The binder, an antibody Fv, covers two helical stretches, a loop and a little strand on its target, an IclR family transcriptional regulator from Undibacterium. All structures here are computer models, and every binding outcome is predicted from them rather than measured.

Target: MTKTDYTNAGQQRLLSVIRVLAGNEFDGLSLTSIAKSLNEKAPVVKRDLENLKTAGMGEQDGRTGHWRLGPKFIQIAIAHFDHVNRTESRMAELKKRYSIG

Starting binder: VH: QVQLEQSGAEVKKPGSSVKVSCKASGPTFDNDFISWVRQAPGQGLEWMGRINPYFGITNYAQKFQGRVTFTADKSTATSYMELRSLKSEDTAVYYCARIFNLFFISIMDVWGLGTTVTVSS VL: DIVMTQSPLSLPVIPGEPASISCRSSQSLVKLYGYIYLDWYLQKPGQSPQLLIYLVSYRFSGVPDRFSGSGSGTDFTLTISRVEAEDVGVYYCLQRQSDPSLTFGGGTKLEIK

Predicted starting complex, target first:
């Protein structure tokens, strides 16, 4: 029996736009730079970016026209990183309590 | 468990170029950057710029714009920094550092041991 | 570029006593999405830099809780509540507010008396 392929090319491309934007939170990236990085045509990437913006997951800088990920992603990332730090602190406390090192 | 292995020390003449390598081993992500930071003898740290080795996106510090080029070879997990038109004031230790991106948190959490570049006549 | 100025340049301390290192930015570091992007690094003698504190006050993994960071606007402080011999080295602040352009402070050398 063959595996069902659930991939969608448009959805995968949108997810790739998110990955390219990651780490560029301040200046963002131009449409041209994003399209070049993904080997995609600018109009296709523009539609992806507009979809992110509509979803509140992307934004465009009014001064430069550059694109970046929206504040929802930043809030999630920081909350997750803070949770990981708390989990590590709990693990260190358990090690100390049981004299594990 | 990422480790960064840098190429060996180099002695160069003024006006020449140097190309320093930085090879990553261990698990990496396509949104990690390699940052380049130099330190002249007895001086502080100076950020030179960064590259995303997977997507090829580069950002250069203004001071080095036009004089430095970052490249990467994904097949060998190696990033390169090339500095051209060397002067005596470019004598420094050159570090590469992994910028770890976790949902927009960008920290230099892993550093290479540094590559000493000496520019002398 | 945002200039980061550290003081003091050299800080001799007695083990067990507190230490405080100041970092001042040439421009106010304004919150972006609720955070200020200022970090602290330590370079021990003969070693590569290592991250201590990120986002003003968050300790990086494995960093002892005797290290703390604070500040806002133009003024930032790294505090060591009880200095240990292993804490010697040069401390650098780093601003990421103008990412991708990053700027280190000039450094503060912590020494044992």
């Amino acid at each position: 029996m063959t595996k069902t392929d659930y991939t969608n090319a448009g959805q995968q491309r949108l997810l790739s736009v998110i990955r390219v934007l990651a780490g560029n939170e301040f200046d963002g990236l131009s449409l041209t730079s994003i399209a070049k990085s993904l080997n995609e045509k600018a109009p296709v990437v523009k539609r992806d970016l507009e979809n992110l913006k509509t979803a509140g997951m992307g934004e465009q800088d009014g001064r430069t026209g550059h694109w970046r990920l929206g504040p929802k992603f930043i809030q999630i990332a920081i909350a997750h990183f803070d949770h990981v730090n708390r989990t590590e602190s709990r693990m260190a406390e358990l090690k100390k309590r049981y004299s594990i090192g | 468990q990422v480790q960064l292995e840098q190429s060996g020390a180099e002695v160069k003449k003024p006006g020449s170029s140097v190309k320093v390598s930085c090879k990553a081993s261990g698990p990496t992500f396509d949104n990690d950057f390699i940052s380049w930071v130099r330190q002249a003898p007895g001086q502080g740290l100076e950020w030179m710029g960064r590259i995303n080795p997977y997507f090829g996106i580069t950002n250069y510090a203004q001071k080095f714009q036009g004089r430095v080029t970052f490249t990467a070879d994904k097949s060998t997990a190696t990033s390169y920094m090339e500095l051209r038109s060397l002067k005596s004031e470019d004598t420094a230790v050159y570090y590469c550092a992994r910028i770890f991106n976790l949902f927009f948190i960008s920290i230099m959490d892993v550093w290479g041991l540094g590559t000493t570049v000496t520019v002398s006549s | 570029d945002i200039v980061m100025t550290q003081s003091p340049l050299s800080l001799p301390v007695i083990p067990g006593e507190p230490a405080s290192i100041s970092c001042r930015s040439s421009q106010s570091l304004v919150k972006l999405y609720g955070y200020i992007y200022l970090d602290w690094y330590l370079q021990k003698p003969g070693q590569s830099p290592q991250l201590l504190i990120y986002l003003v006050s968050y300790r990086f993994s494995g960093v002892p809780d005797r290290f703390s960071g604070s500040g806002s606007g133009t003024d930032f402080t790294l505090t060591i509540s009880r200095v240990e011999a292993e804490d010697v080295g040069v401390y650098y602040c780093l601003q990421r507010q103008s990412d991708p352009s990053l700027t280190f402070g000039g450094g503060t050398k912590l020494e044992i008396k």

Numbering is sequential along each chain. Binder residues are marked HC (heavy chain) or LC (light chain), and unmarked residues are the target's. Each variant is compared with the parent, the best design so far.

## Variant 1

The LC swaps are R to Q at position 96, D to Q at 99 and L to I at 102. LC R96 grazes F26, LC D99 packs against it, and LC L102 has no lasting contact. Does this variant show enhanced affinity?

Prediction: No, comparable. The pose shifts, and LC Q99 only brushes G23 and D27. New packing on G23 and E25 may offset losses at D27 and S37.

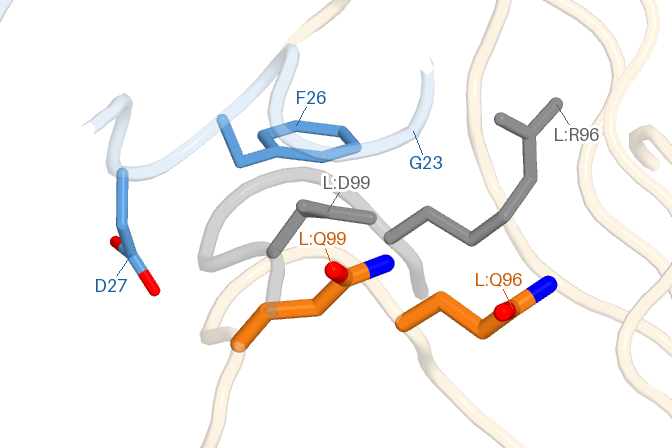
LC D to Q at 99 and R to Q at 96 near G23, F26 and D27, with old side chains gray, new ones orange and target residues blue. Throughout, dashed lines are the polar contacts of just the one model drawn; some don't hold up in repeat predictions, and the text doesn't count them.

## Variant 2

HC F55 rests on R19, V20 and L38, and HC F103 on A77. Is binding worse or better with F to R at position 55 and F to L at 103?

Prediction: Worse. No reliable pose emerges, so contacts cannot explain it. Arginine may suit the hydrophobic patch beside positive R19 poorly.

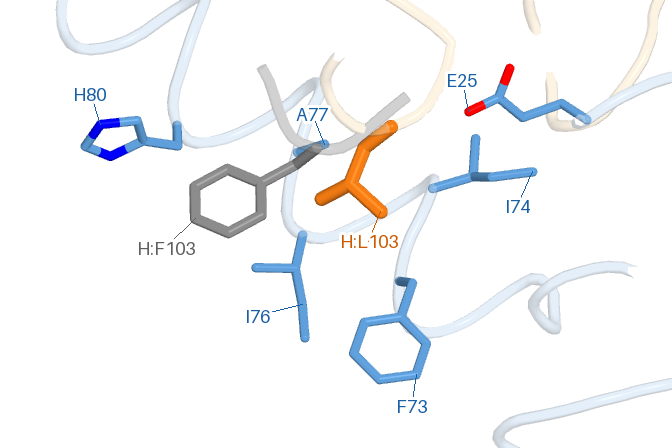
HC F to L at 103, laid onto the parent's pose, near F73, I76 and A77.

## Variant 3

HC R50 hydrogen-bonds to N24 and the G23 backbone, HC L102 grazes H80, and LC L32 lies against F26. Say we engineer R to D at HC position 50, with L to M at both HC 102 and LC 32. Gain, loss or no real change?

Prediction: Loss. The pose is again uncertain. Aspartate lacks arginine's reach and hydrogen-bond donors, a plausible cause.

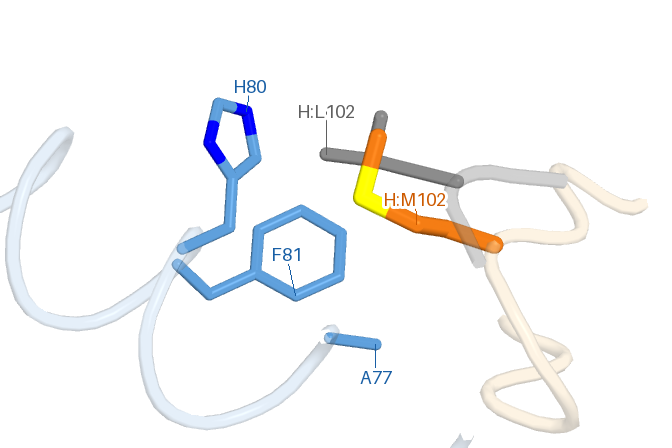
HC L to M at 102 near A77, H80 and F81.

## Variant 4

HC F103 contacts A77, HC F104 contacts E25 and I74, and LC Y54 contacts F81. Do F to H at HC position 103, F to G at HC 104 and Y to L at LC 54 bring about stronger binding?

Prediction: No, binding roughly matches the parent's. Both new HC residues make only faint contact, while LC L54 still meets F81. The lost phenylalanines appear dispensable here.

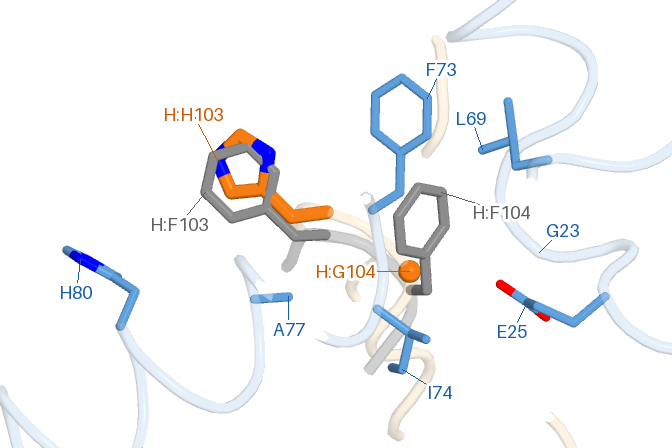
HC F to H at 103 and F to G at 104 near E25, F73, I74 and A77.

## Variant 5

HC N101 just reaches G23, and LC L29 has no stable contact. Would N to Q at HC position 101 and L to S at LC 29 be worth keeping?

Prediction: Yes, binding improves, and this becomes the parent. HC Q101 packs against A22 and G23 and hydrogen-bonds to E25, while LC R96 gains bonds to G23 and E25. Glutamine's extra length may help, though the swaps are not tested separately.

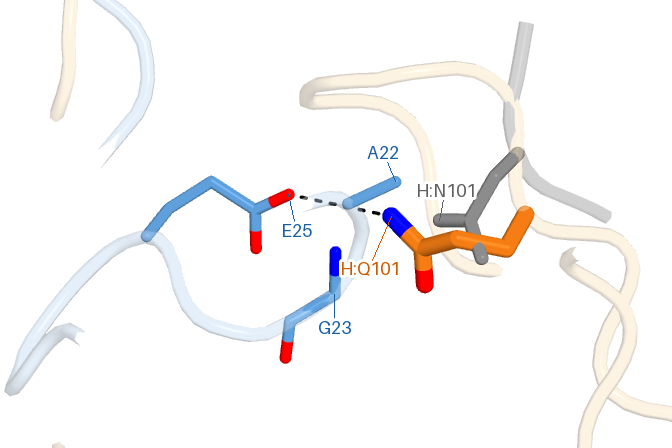
HC N to Q at 101 near A22, G23 and E25.

## Variant 6

HC F33 sits on G23 and LC Y54 on F81. LC R96 touches F26, bonds to the G23 backbone and salt-bridges E25. Is affinity enhanced by F to Y at HC position 33, Y to F at LC 54 and R to Q at LC 96?

Prediction: Yes, enhanced, and all three carry forward. HC Y33 hydrogen-bonds to N24, LC F54 keeps F81, and LC Q96 keeps only F26. The new hydroxyl may contribute, but the contacts do not fully explain a gain, since several bonds to E25 disappear.

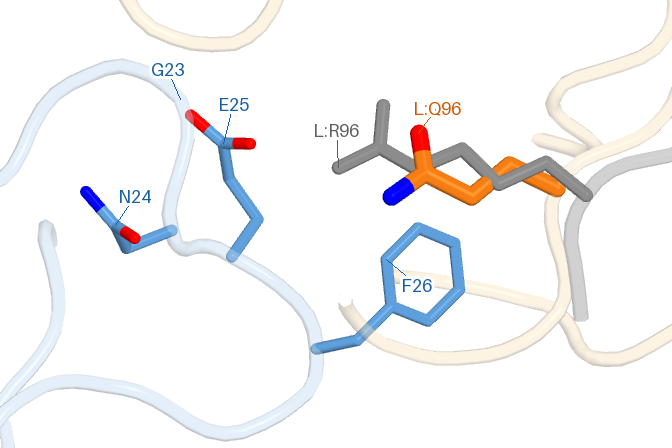
LC R to Q at 96 near G23, E25 and F26.

## Variant 7

HC N31 leans on R19, and LC L55 skims I78. Is binding worse or better with N to D at HC position 31 and L to V at LC 55?

Prediction: Better, giving a new parent. HC D31 salt-bridges R19, LC V55 loses contact, and HC F55 gains a backbone hydrogen bond to S37. Pairing opposite charges is the likeliest benefit.

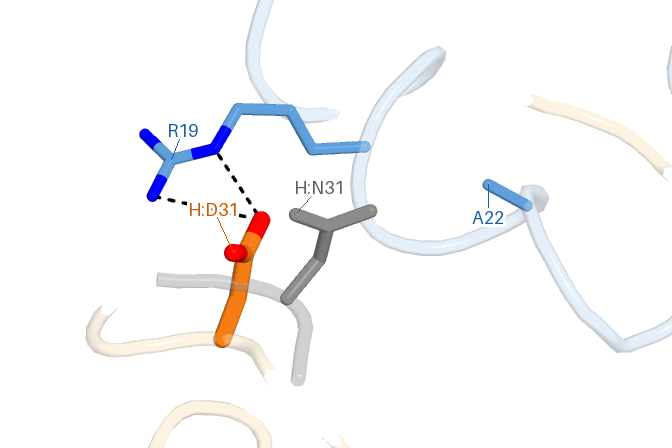
HC N to D at 31 near R19 and A22.

## Variant 8

LC F54 packs against F81. LC D99 lies along N24, F26 and D27, making backbone hydrogen bonds despite the like charge of D27. Say we introduce F to Y at position 54 and D to Q at 99. Gain, loss or no real change?

Prediction: Loss. LC Y54 retains F81, but LC Q99 holds only F26. Losing the loop's hydrogen bonds probably outweighs relieving the repulsion.

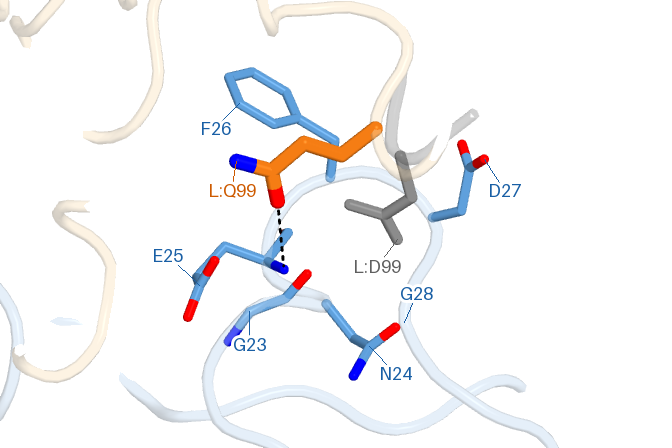
LC D to Q at 99 near N24, F26 and D27.

## Variant 9

In the parent, HC D31 pairs with R19, LC F54 meets F81, and LC D99 grips the loop. Do D to N at HC position 31, F to Y at LC 54 and D to Q at LC 99 strengthen binding?

Prediction: No, binding weakens. LC Y54 stays on F81, but HC N31 and LC Q99 make only glancing contacts. The missing salt bridge and loop bonds may both matter.

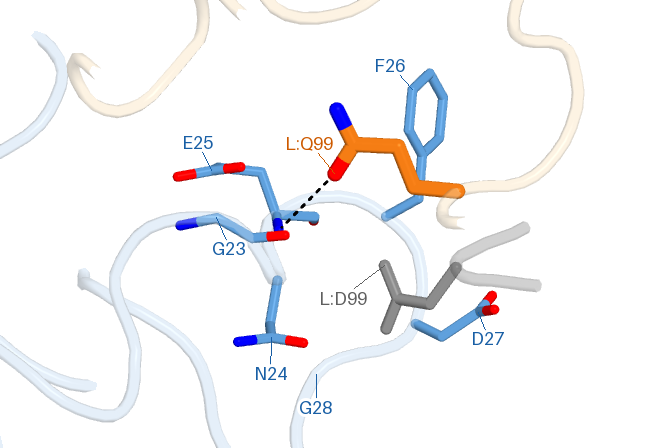
LC D to Q at 99 near G23, F26 and D27.

## Variant 10

HC F55 covers R19, V20, S37 and L38, LC V30 touches F26, and LC D99 bonds to the loop. Would F to M at HC position 55, V to W at LC 30 and D to R at LC 99 be worth adopting?

Prediction: No, binding declines. HC M55 keeps only R19 and V20, and LC W30 hardly meets F26. LC R99 forms no salt bridge with D27, suggesting that opposite charge needs the right geometry.

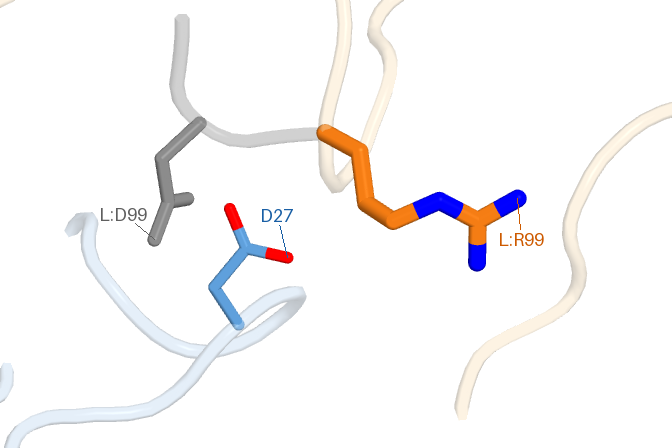
LC D to R at 99 near D27, with the parent laid onto the new pose.

## Variant 11

HC Y33 hydrogen-bonds to N24, LC R59 to N85 through backbone, and LC D99 to F26 and D27. Is affinity enhanced by Y to L at HC position 33, R to N at LC 59 and D to N at LC 99?

Prediction: No, greatly diminished. HC L33 loses contact, LC N59 merely brushes N85, and LC N99 retains only D27. Losing hydrogen bonds at several sites together may explain the large drop.

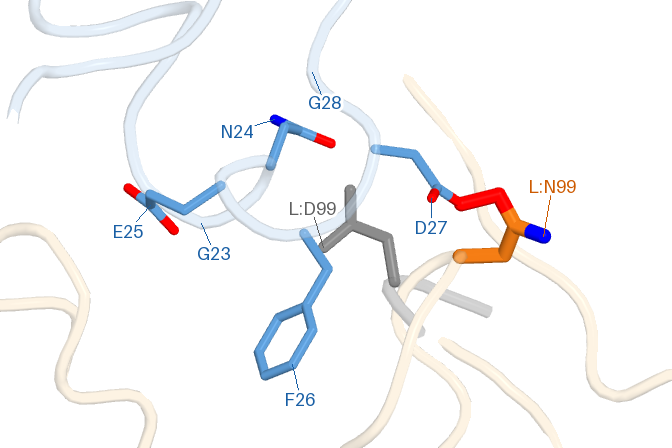
LC D to N at 99 near N24, F26 and D27.

## Variant 12

HC D31 salt-bridges R19, HC R50 bonds to G23 and N24, and HC Y54 grazes R19. Is binding worse or better with D to T at position 31, R to S at 50 and Y to I at 54?

Prediction: Worse. HC T31 touches R19 without a charge to offer, and HC S50 and HC I54 fall out of contact. Serine is presumably too short to replace arginine.

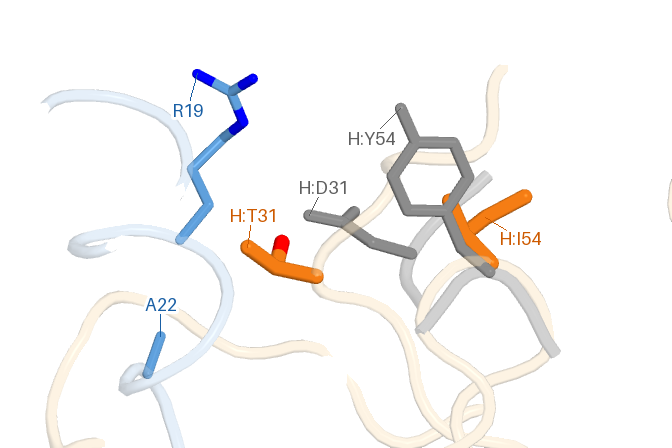
HC D to T at 31 and Y to I at 54 near R19 and A22.

## Variant 13

HC F55 spans R19, V20, S37 and L38. HC L102 meets A77, H80 and F81, and HC F104 meets E25, F73 and I74. Say we make F to Y at position 55, L to H at 102 and F to M at 104. Gain, loss or no real change?

Prediction: No real change. HC Y55 keeps most of its patch, HC H102 hydrogen-bonds to H80, and HC M104 adds L69. These gains may balance the loss of the HC D31 salt bridge.

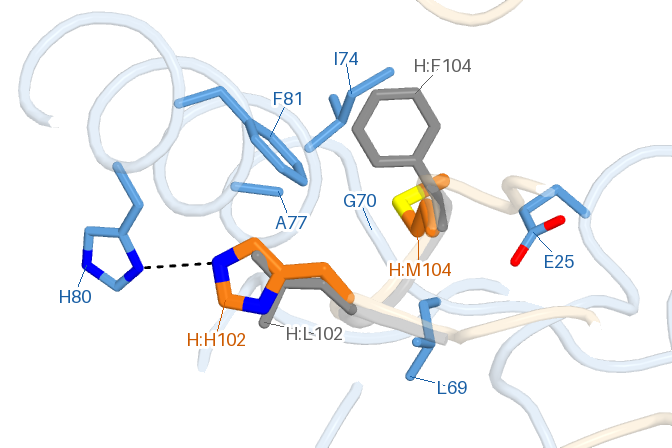
HC F to M at 104 and L to H at 102 near L69, I74 and H80.

## Variant 14

HC I105 touches A77 and F81, and LC F54 also touches F81. Do I to V at HC position 105 and F to Y at LC 54 bring about stronger binding?

Prediction: No, binding stays level. The smaller HC V105 gives up A77, while LC Y54 adds a hydrogen bond to N85. Both keep F81, so the trade may be even.

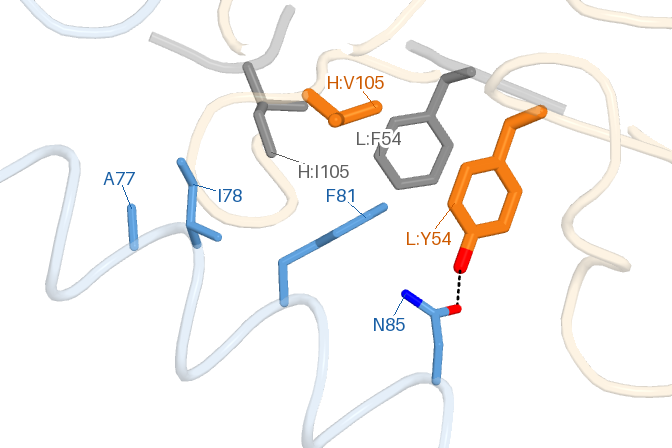
HC I to V at 105 and LC F to Y at 54 near A77, F81 and N85.

## Variant 15

HC F55 lies across R19, V20, S37 and L38, and HC F103 against L69 and F73. Would F to L at both positions, 55 and 103, be worth keeping?

Prediction: No, binding declines sharply. HC L55 reaches only V20, and HC Y33 loses its bond to N24. HC L103 still packs against F73, I76 and A77, so the lost ring at HC 55 is the likelier cause.

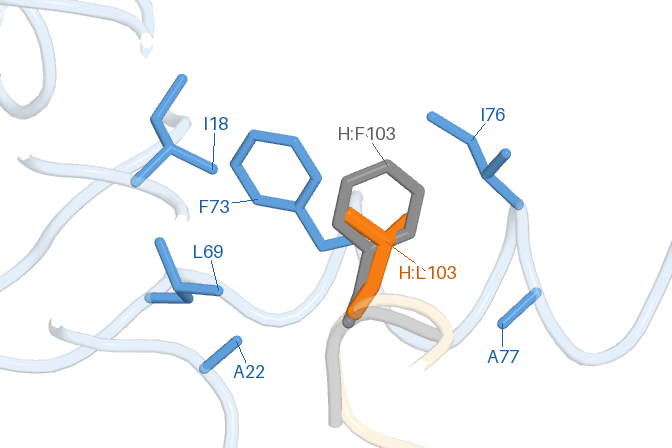
HC F to L at 103 near L69, F73, I76 and A77.

## Variant 16

HC F104 contacts E25, F73 and I74, LC D99 bonds to F26 and D27, and LC P100 skims D27. Is affinity enhanced by F to Q at HC position 104, D to Q at LC 99 and P to S at LC 100?

Prediction: Yes, enhanced, and all three are kept. HC Q104 preserves the packing, adds L69 and hydrogen-bonds to the G70 and I74 backbone. LC Q99 bonds to N24 and the backbone of F26, D27 and G28, with no charge repulsion. It never managed this beside proline, so LC S100, itself scarcely in contact, may free the binder's loop. No variant isolates that effect.

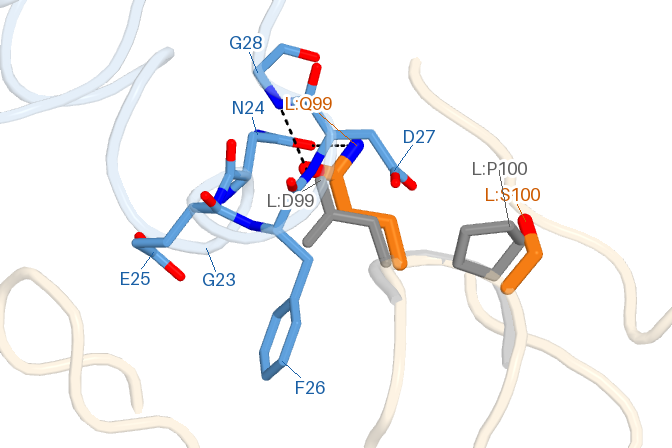
LC D to Q at 99 and P to S at 100 near N24, F26, D27 and G28.

## What this target wants

Variant 16 is the best design, predicted to bind far better than the start, with a confidently modelled interface.

Final binder: VH: QVQLEQSGAEVKKPGSSVKVSCKASGPTFDDDYISWVRQAPGQGLEWMGRINPYFGITNYAQKFQGRVTFTADKSTATSYMELRSLKSEDTAVYYCARIFQLFQISIMDVWGLGTTVTVSS VL: DIVMTQSPLSLPVIPGEPASISCRSSQSSVKLYGYIYLDWYLQKPGQSPQLLIFVVSYRFSGVPDRFSGSGSGTDFTLTISRVEAEDVGVYYCLQQQSQSSLTFGGGTKLEIK

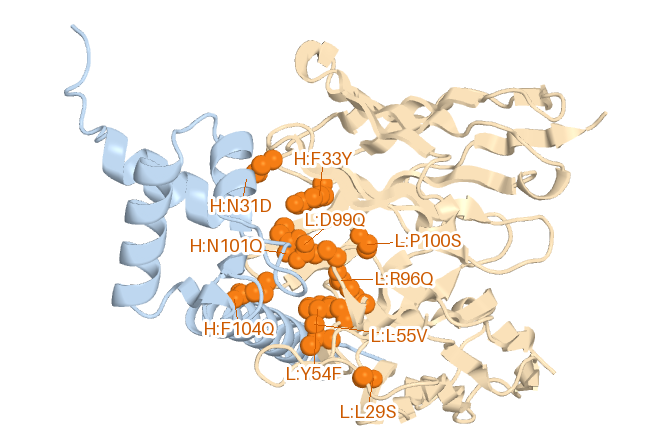
The final complex, with the target pale blue, the binder pale orange and side chains changed from the start as orange spheres.

The predictions favor acidic residues at HC 30 and 31 facing R19, and an aromatic ring at HC 55 over V20 and L38. Along the target's loop from A22 to G28, they favor polar side chains with reach: HC Y33, HC R50, HC Q101 and, alongside LC S100, LC Q99. LC V30, LC L32 and LC Y37 supply packing around F26.

The helix from F73 to F81 takes mostly hydrophobic packing from HC 102, 103 and 105 and LC 33, 35 and 54. This region appears more tolerant, and glutamine at HC 104 can reach the target's backbone there.

The models argue against a nonaromatic residue at HC 55, a short one at HC 50, leucine at HC 33, an uncharged residue at HC 31, and swaps at LC 99 that give up the loop's hydrogen bonds. Because swaps always come in groups, each preference remains an inference.